Designing a nanobody against p53 and DNA damage-regulated protein 1

A site where helices meet a β-strand poses a mixed chemical problem: backbone groups need hydrogen-bond partners, greasy side chains need cover, and charges need water or an opposite charge. The target here was p53 and DNA damage-regulated protein 1 from Allomyces macrogynus. All structures and binding effects were computed, not measured, and may be mistaken.

Target: MASARRASPPANHSSAASTNQNAANTDEYLTALATAEQLVEDIAAAQRLLADLDRQRTANREALTHLRKASTPKTKGWMDLGGMLVRLETPQIIQRLLKDQETIDEESTKARNTIQAKFRALEQLQQSNAERARQFELRASQS

Starting nanobody: QVQLVESGGGLVQPGRSLRLSCAASGYTIGGGASAWYRQAPGKQRELVASIVGRGIILYADSVKGRFTISRDNGKNTVYLQMNSLKPEDTAVYYCNVNDDSYWGQGTQVTVSS

Here is the predicted structure of the unmutated complex.
Amino acid sequence: MASARRASPPANHSSAASTNQNAANTDEYLTALATAEQLVEDIAAAQRLLADLDRQRTANREALTHLRKASTPKTKGWMDLGGMLVRLETPQIIQRLLKDQETIDEESTKARNTIQAKFRALEQLQQSNAERARQFELRASQS
Amino acid sequence: QVQLVESGGGLVQPGRSLRLSCAASGYTIGGGASAWYRQAPGKQRELVASIVGRGIILYADSVKGRFTISRDNGKNTVYLQMNSLKPEDTAVYYCNVNDDSYWGQGTQVTVSS
């Protein structure tokens, strides 16, 4: 589509409006690129959170397996709470870990949904940015 | 490849102390299950102490108050501080990580007059 040329003798409003619209279009394009960069960073952060949640889930599964196998009447359990070991019965420790696994599952689902939503937004924004870039180059080549 | 290198065993008199170390490579100790087991001749291997998850610790009744398990994630190492050693603590001590998946070769601890 046609773009404004600064050297053209203008109708008063058309020339001023074209110059302002080119500056506004450039600002919108640069803002859209910054938004896309933020979405990429947000997706990466959510992926790191999901990886950490996966590590926690695996560690809890290992702990549950160990507790079920290793707990006998001859063993006692403690939990480190705020730097102090607190005596807990093994069934209580197991129930805390099972609850933690439920929380981890919920947070993992949220993180996956966030990644999906932001990836979709990024795809839509990048399609629009590619279209804006083509329009920008068409205007530049008409200069 | 996972490797566990145990050290710190030896012969000591009753009442003395030893510190066992288990350095891991190829496996990250933090967050999972790390344990010390022991096996005396003619007996089954028994749990001595374990540290699992983010601060869950088990001790055998026979060692609580005398032994302390700890973990240094920066050095990827699990420790067993053994104080007030008794002749009945005599055994081969084994490091285990990832719940039965990886075992050290064992270190002999002998407590005798």
């Amino acid at each position: 589509m046609a773009s404004a040329r600064r050297a053209s003798p203008p109708a008063n409003h058309s020339s001023a409006a074209s110059t302002n619209q080119n500056a506004a279009n450039t600002d919108e394009y640069l803002t859209a690129l910054a938004t896309a960069e933020q979405l990429v960073e947000d997706i990466a952060a959510a992926q790191r959170l999901l990886a950490d949640l996966d590590r926690q889930r695996t560690a809890n599964r290992e702990a549950l397996t160990h507790l079920r196998k290793a707990s006998t009447p001859k063993t006692k359990g403690w939990m480190d709470l705020g730097g102090m070991l607190v005596r807990l019965e093994t069934p209580q420790i197991i129930q805390r870990l099972l609850k933690d696994q439920e929380t981890i599952d919920e947070e993992s689902t949220k993180a996956r949904n966030t990644i999906q939503a932001k990836f979709r937004a990024l795809e839509q924004l990048q399609q629009s940015n590619a279209e804006r870039a083509r329009q920008f180059e068409l205007r530049a080549s008409q200069s | 490849q996972v490797q566990l290198v145990e050290s710190g065993g030896g012969l000591v008199q009753p009442g003395r102390s030893l510190r066992l170390s288990c350095a891991a490579s190829g496996y990250t100790i933090g967050g999972g299950a790390s344990a010390w087991y022991r096996q005396a001749p003619g007996k089954q291997r028994e749990l001595v102490a374990s540290i699992v998850g983010r601060g869950i610790i088990l001790y055998a009744d026979s060692v609580k108050g005398r032994f302390t398990i700890s973990r240094d994630n920066g050095k990827n190492t699990v420790y067993l501080q053994m104080n007030s050693l008794k002749p009945e603590d005599t055994a081969v001590y084994y490091c285990n990580v990832n719940d039965d998946s990886y075992w050290g070769q064992g270190t002999q601890v002998t407590v005798s007059s």

Numbering runs sequentially along each chain, without an antibody scheme. The nanobody's CDR2 initially ran alongside target residues K76 to D80, while CDR1 and CDR3 met the helix bearing target H66. Every change was made in the nanobody, on the best design so far, called the template.

Design 1. Predicted status of I56A: affinity diminished versus the template. In CDR2, I56 had nestled against target M79, I93 and L97. With alanine, no reliable binding arrangement emerged, so there were no new contacts to compare. A methyl group was probably too small for this hydrophobic patch.

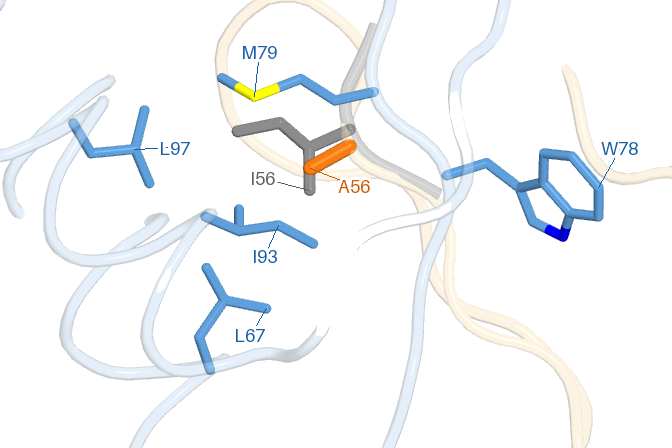
I56A near target M79, I93 and L97, with the old side chain gray, the new one orange and target residues blue. These views use one predicted model apiece and draw its polar contacts as dashes; only those that persist from model to model count as bonds in the text.

Design 2. A33V left predicted binding about unchanged. This CDR1 alanine had touched target H66, and the larger valine reached target E62 as well. The added contact brought no clear benefit, and the starting sequence remained the template.

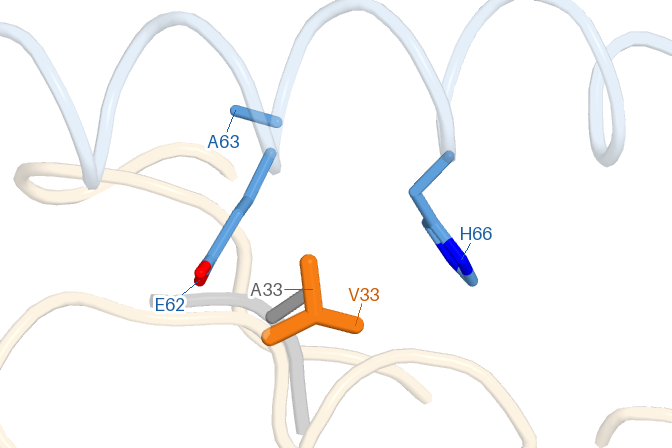
A33V with target E62, A63 and H66.

Design 3. When I57F was modeled, the complex was stabilized. Both residues made a backbone hydrogen bond with target W78 and leaned on target L85, while nanobody L47 newly touched target A70. The broad ring may have covered the strand surface better, though position 57 kept the same partners. I57F was carried forward.

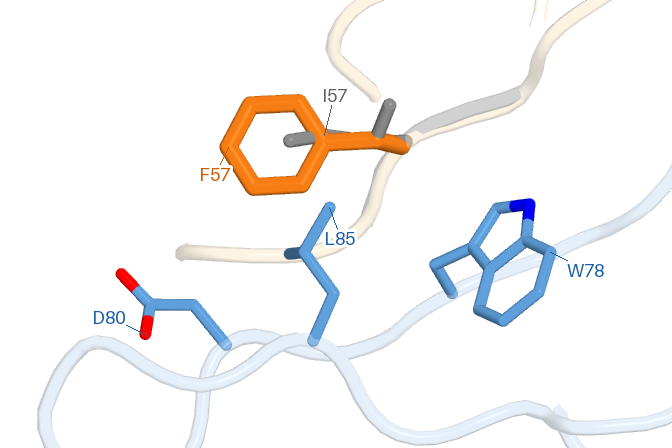
I57F with target W78, D80 and L85.

Design 4. Owing to Y27Q, L58R and D100W together, the predicted complex weakened. In CDR1, position 27 lost its hydrogen bond to target E62, and in CDR3, position 100 lost its salt bridge to target K69. R58 traded leucine's contact with target L67 for hydrogen bonds to target T90 and the backbone of T75 and K76. The nanobody shifted, and its S50 let go of target H66. No single change could be blamed.

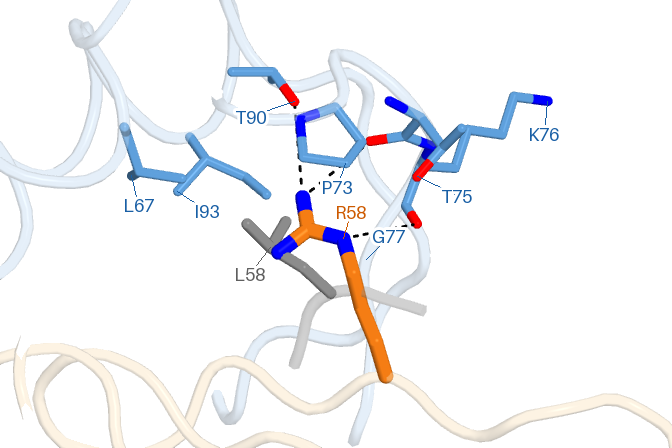
L58R with target L67, T75, K76 and T90.

Design 5. F57Y was predicted to leave the nanobody about as potent a binder as the template. Tyrosine preserved the backbone bond to target W78 and the contact with target L85. Its hydroxyl found no partner on the target, and phenylalanine stayed.

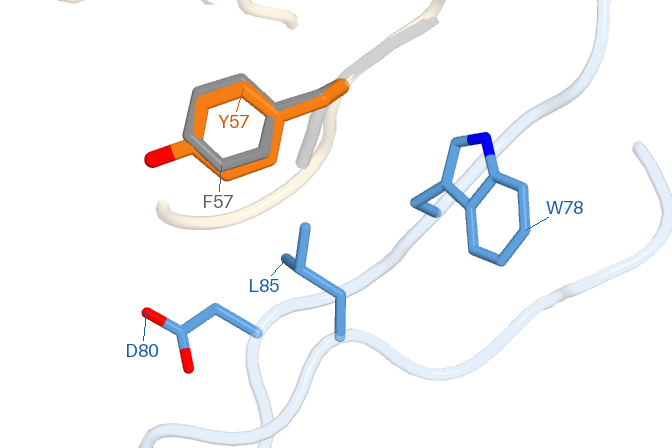
F57Y with target W78, D80 and L85.

Design 6. As a variant of the template now carrying F57, A33V was a stronger predicted binder. Where alanine had touched only target H66, valine also met target E62 and A63, and its backbone hydrogen-bonded to E62. Nanobody L47 moved from target A70 to H66, nanobody D99 also engaged H66, and nanobody Y27 lost its bond to E62. Given design 2, valine's benefit may have depended on how the F57 nanobody sat against the helix. A33V joined the template.

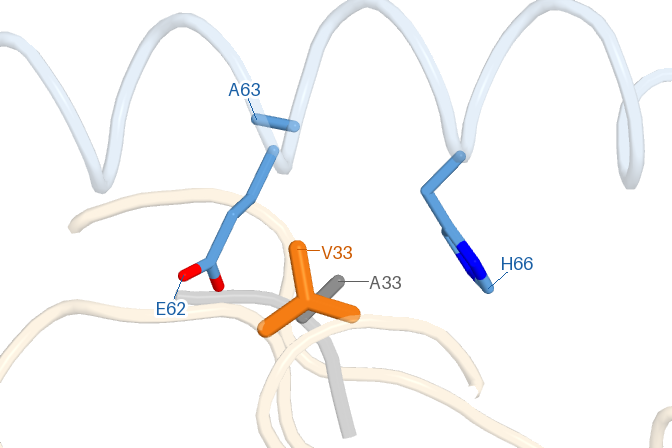
A33V against target E62, A63 and H66.

Design 7. Predicted status of G32R: affinity retained from the template. The CDR1 glycine had only grazed target A59 and E62, whereas arginine formed a salt bridge with E62. However, nanobody V33 lost its backbone bond to E62, nanobody D99 its hydrogen bond to target H66, and nanobody L47 its contact there. Gains and losses may have cancelled, and the change was not kept.

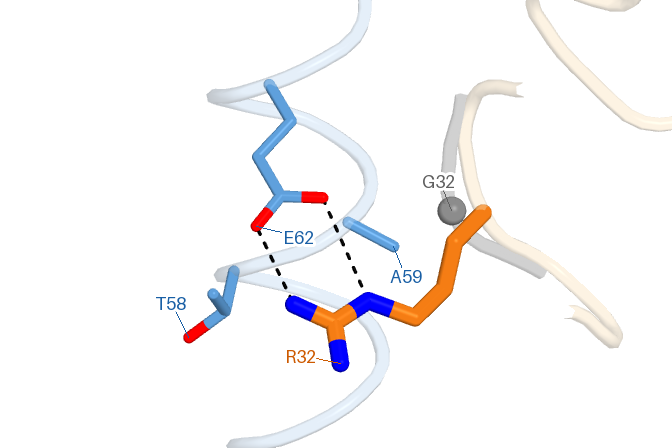
G32R with target T58, A59 and E62.

Design 8. F57Y, retried with V33 present, left modeled binding essentially unchanged. The interactions with target W78 and L85 persisted. Nanobody I56 picked up target L97, while nanobody V33 lost target A63 and L47 lost target H66. Either aromatic ring seemed adequate, and F57 remained.

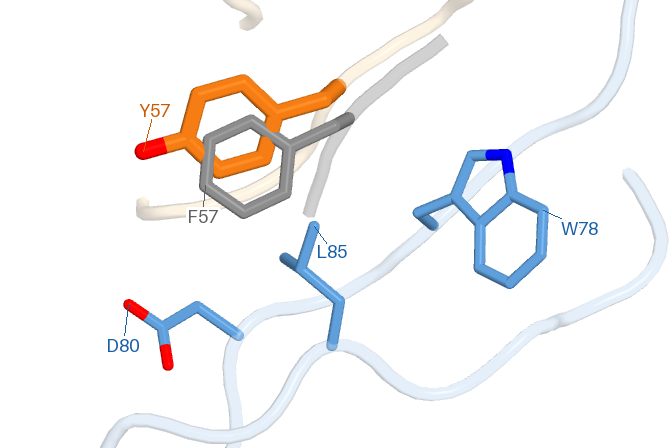
F57Y beside target W78, D80 and L85.

Design 9. When L58D was modeled, the complex was severely destabilized. Leucine had rested against target L67 and T75, bridging helix and strand. Aspartate instead formed a salt bridge with target K74, the nanobody shifted, and its V33 lost target E62 and A63. A carboxylate is costly to strip of water, so it probably could not occupy leucine's nonpolar niche, and the new ion pair did not compensate.

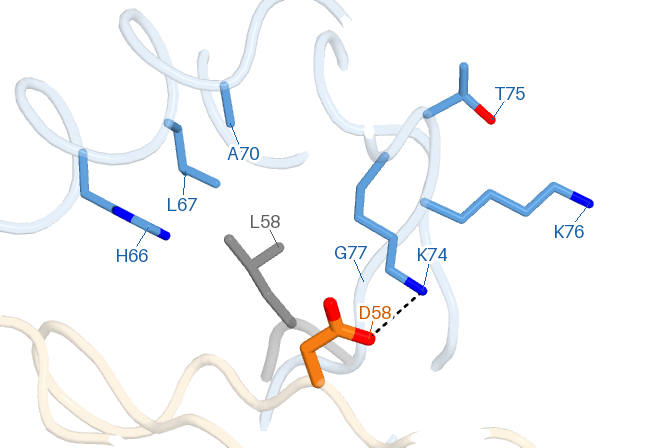
L58D with target L67, K74 and T75.

Design 10. With G55N, N98G and D99V together, the predicted complex stayed about as stable as before. N55 kept glycine's backbone bond with target D80 and added another hydrogen bond to that residue's backbone. In CDR3, position 98 only brushed target E62 either way. V99 gave up aspartate's hydrogen bond to target H66 and salt bridge to K69, touching E62 instead, while nanobody Y59 lost contact with target W78. Those polar contacts of D99 were apparently dispensable or offset. None of the changes was kept.

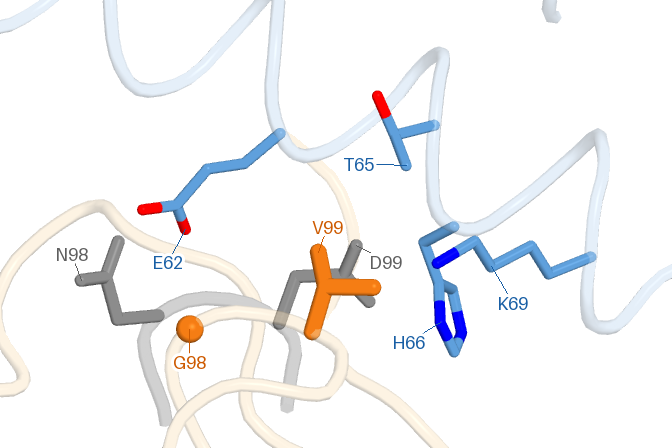
D99V and N98G with target E62, T65, H66 and K69.

Design 11. G32R, G53T and G55N together rendered the nanobody a more potent binder in the model. R32 again bridged to target E62, with the same losses as in design 7. T53 skimmed target L97 where glycine had made no lasting contact, and N55 kept the backbone bond with target D80. Replacing three glycines may have stiffened the loops, but the contacts alone did not explain the gain. G32R had been neutral by itself, and neither other change was isolated. All three entered the template.

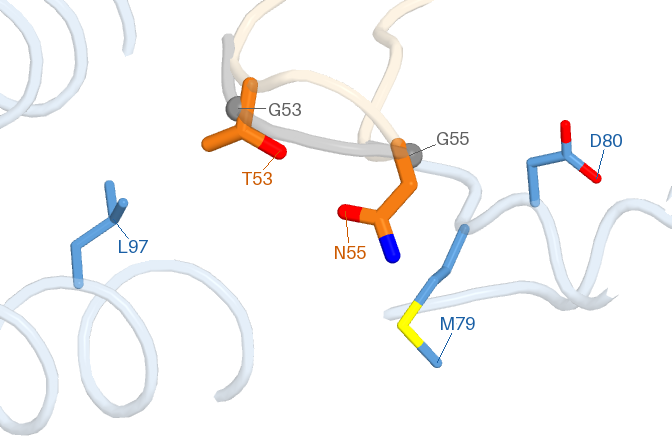
G55N and G53T with target M79, D80 and L97.

Design 12. As a variant of this template, F57E was a weaker predicted binder. The backbone bond with target W78 survived, but the contact with target L85 vanished. Glutamate likely offered poor cover for that leucine, and its charge may have been unwelcome near target D80.

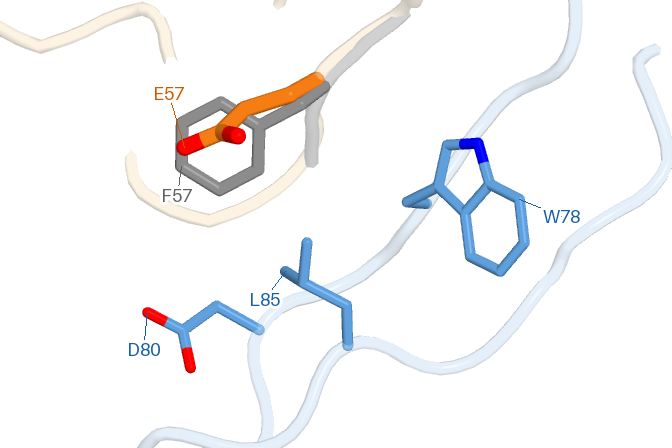
F57E with target W78, D80 and L85.

Design 13. Predicted status of S50F, L58Q and Y59S combined: affinity greatly diminished. F50 touched target H66, L67 and A70 but lacked serine's hydrogen bond to H66. Q58 left target L67 and T75, hydrogen-bonding to S71 and T90 instead. S59 kept neither tyrosine's backbone bond with target K76 nor its contact with W78. The nanobody shifted, and its N55 parted from target D80. The strand pairing had apparently frayed at both ends, though the three changes' effects could not be separated.

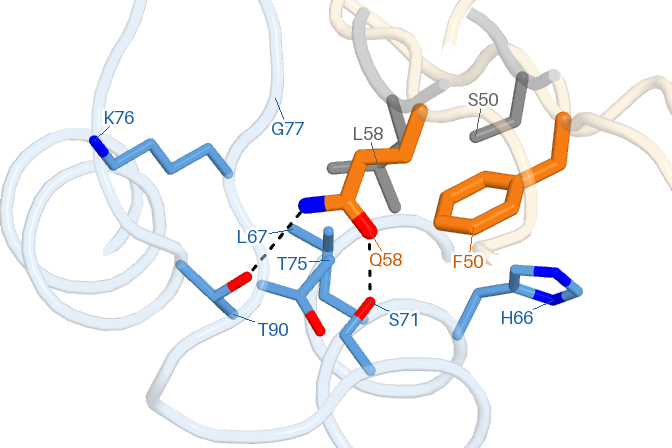
L58Q and S50F with target H66, L67, S71, T75 and T90.

Design 14. G31L left predicted binding about where it was. Glycine had scarcely reached target A59, and leucine lay against target Q56. This polar spot at the interface's edge probably offered little hydrophobic reward, so G31 stayed.

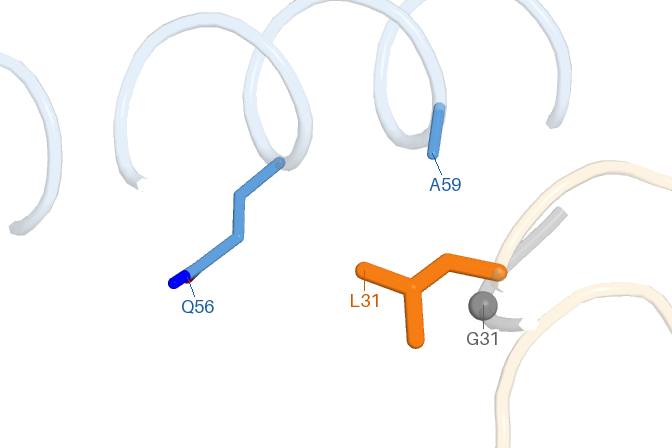
G31L with target Q56 and A59.

Design 15. When R32Y was modeled, the complex's stability was largely unaffected. Tyrosine exchanged the salt bridge with target E62 for contacts along target T58, A59 and E62. Nanobody V33 regained its backbone bond to E62, and nanobody D99 touched target T65. A positive charge seemed optional here, and R32 was retained.

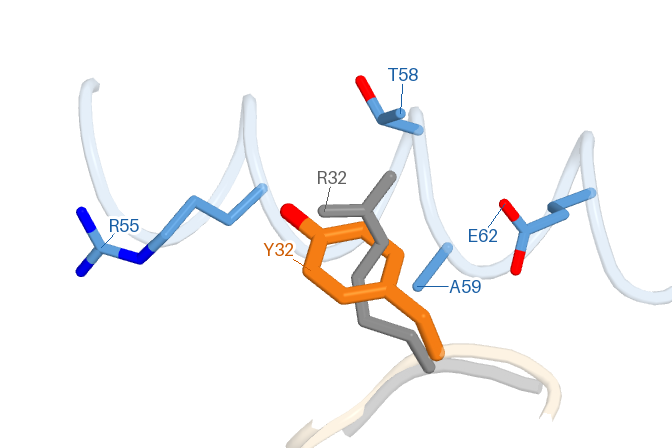
R32Y with target T58, A59 and E62.

The best overall was design 11, carrying G32R, A33V, G53T, G55N and I57F. It had a confidently modeled interface and was predicted to bind far better than the starting nanobody.

Final sequence: QVQLVESGGGLVQPGRSLRLSCAASGYTIGGRVSAWYRQAPGKQRELVASIVTRNIFLYADSVKGRFTISRDNGKNTVYLQMNSLKPEDTAVYYCNVNDDSYWGQGTQVTVSS

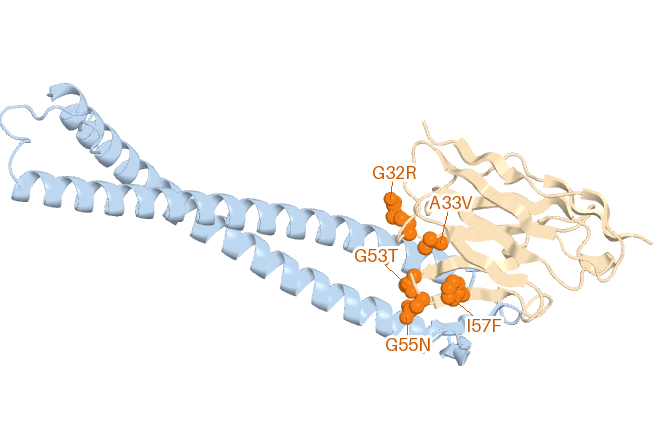
The final complex, with the target pale blue, the nanobody pale orange and side chains that differ from the start as orange spheres.

For this target, the predictions favor a binder that pairs its backbone with the exposed strand and adjoining loop: nanobody positions 55, 57, 59 and 61 with target D80, W78, K76 and K74, respectively. Around that pairing they favor a sizeable hydrophobe at 56 against target M79, L88 and I93, an aromatic ring at 57 over target L85, and leucine at 58 against target L67 and T75. Along the helix, valine suits 33 when F57 is present, while positions 31 and 32 are tolerant. Nanobody S50 at target H66, Y59 at target W78 and the T53/N55 pair are reasonable to keep, although none was tested alone. The predictions disfavor shrinking 56, putting acids at 57 or 58, and trading nonpolar contact at 58 for polar bonds, since every design that did so moved the nanobody and weakened modeled binding.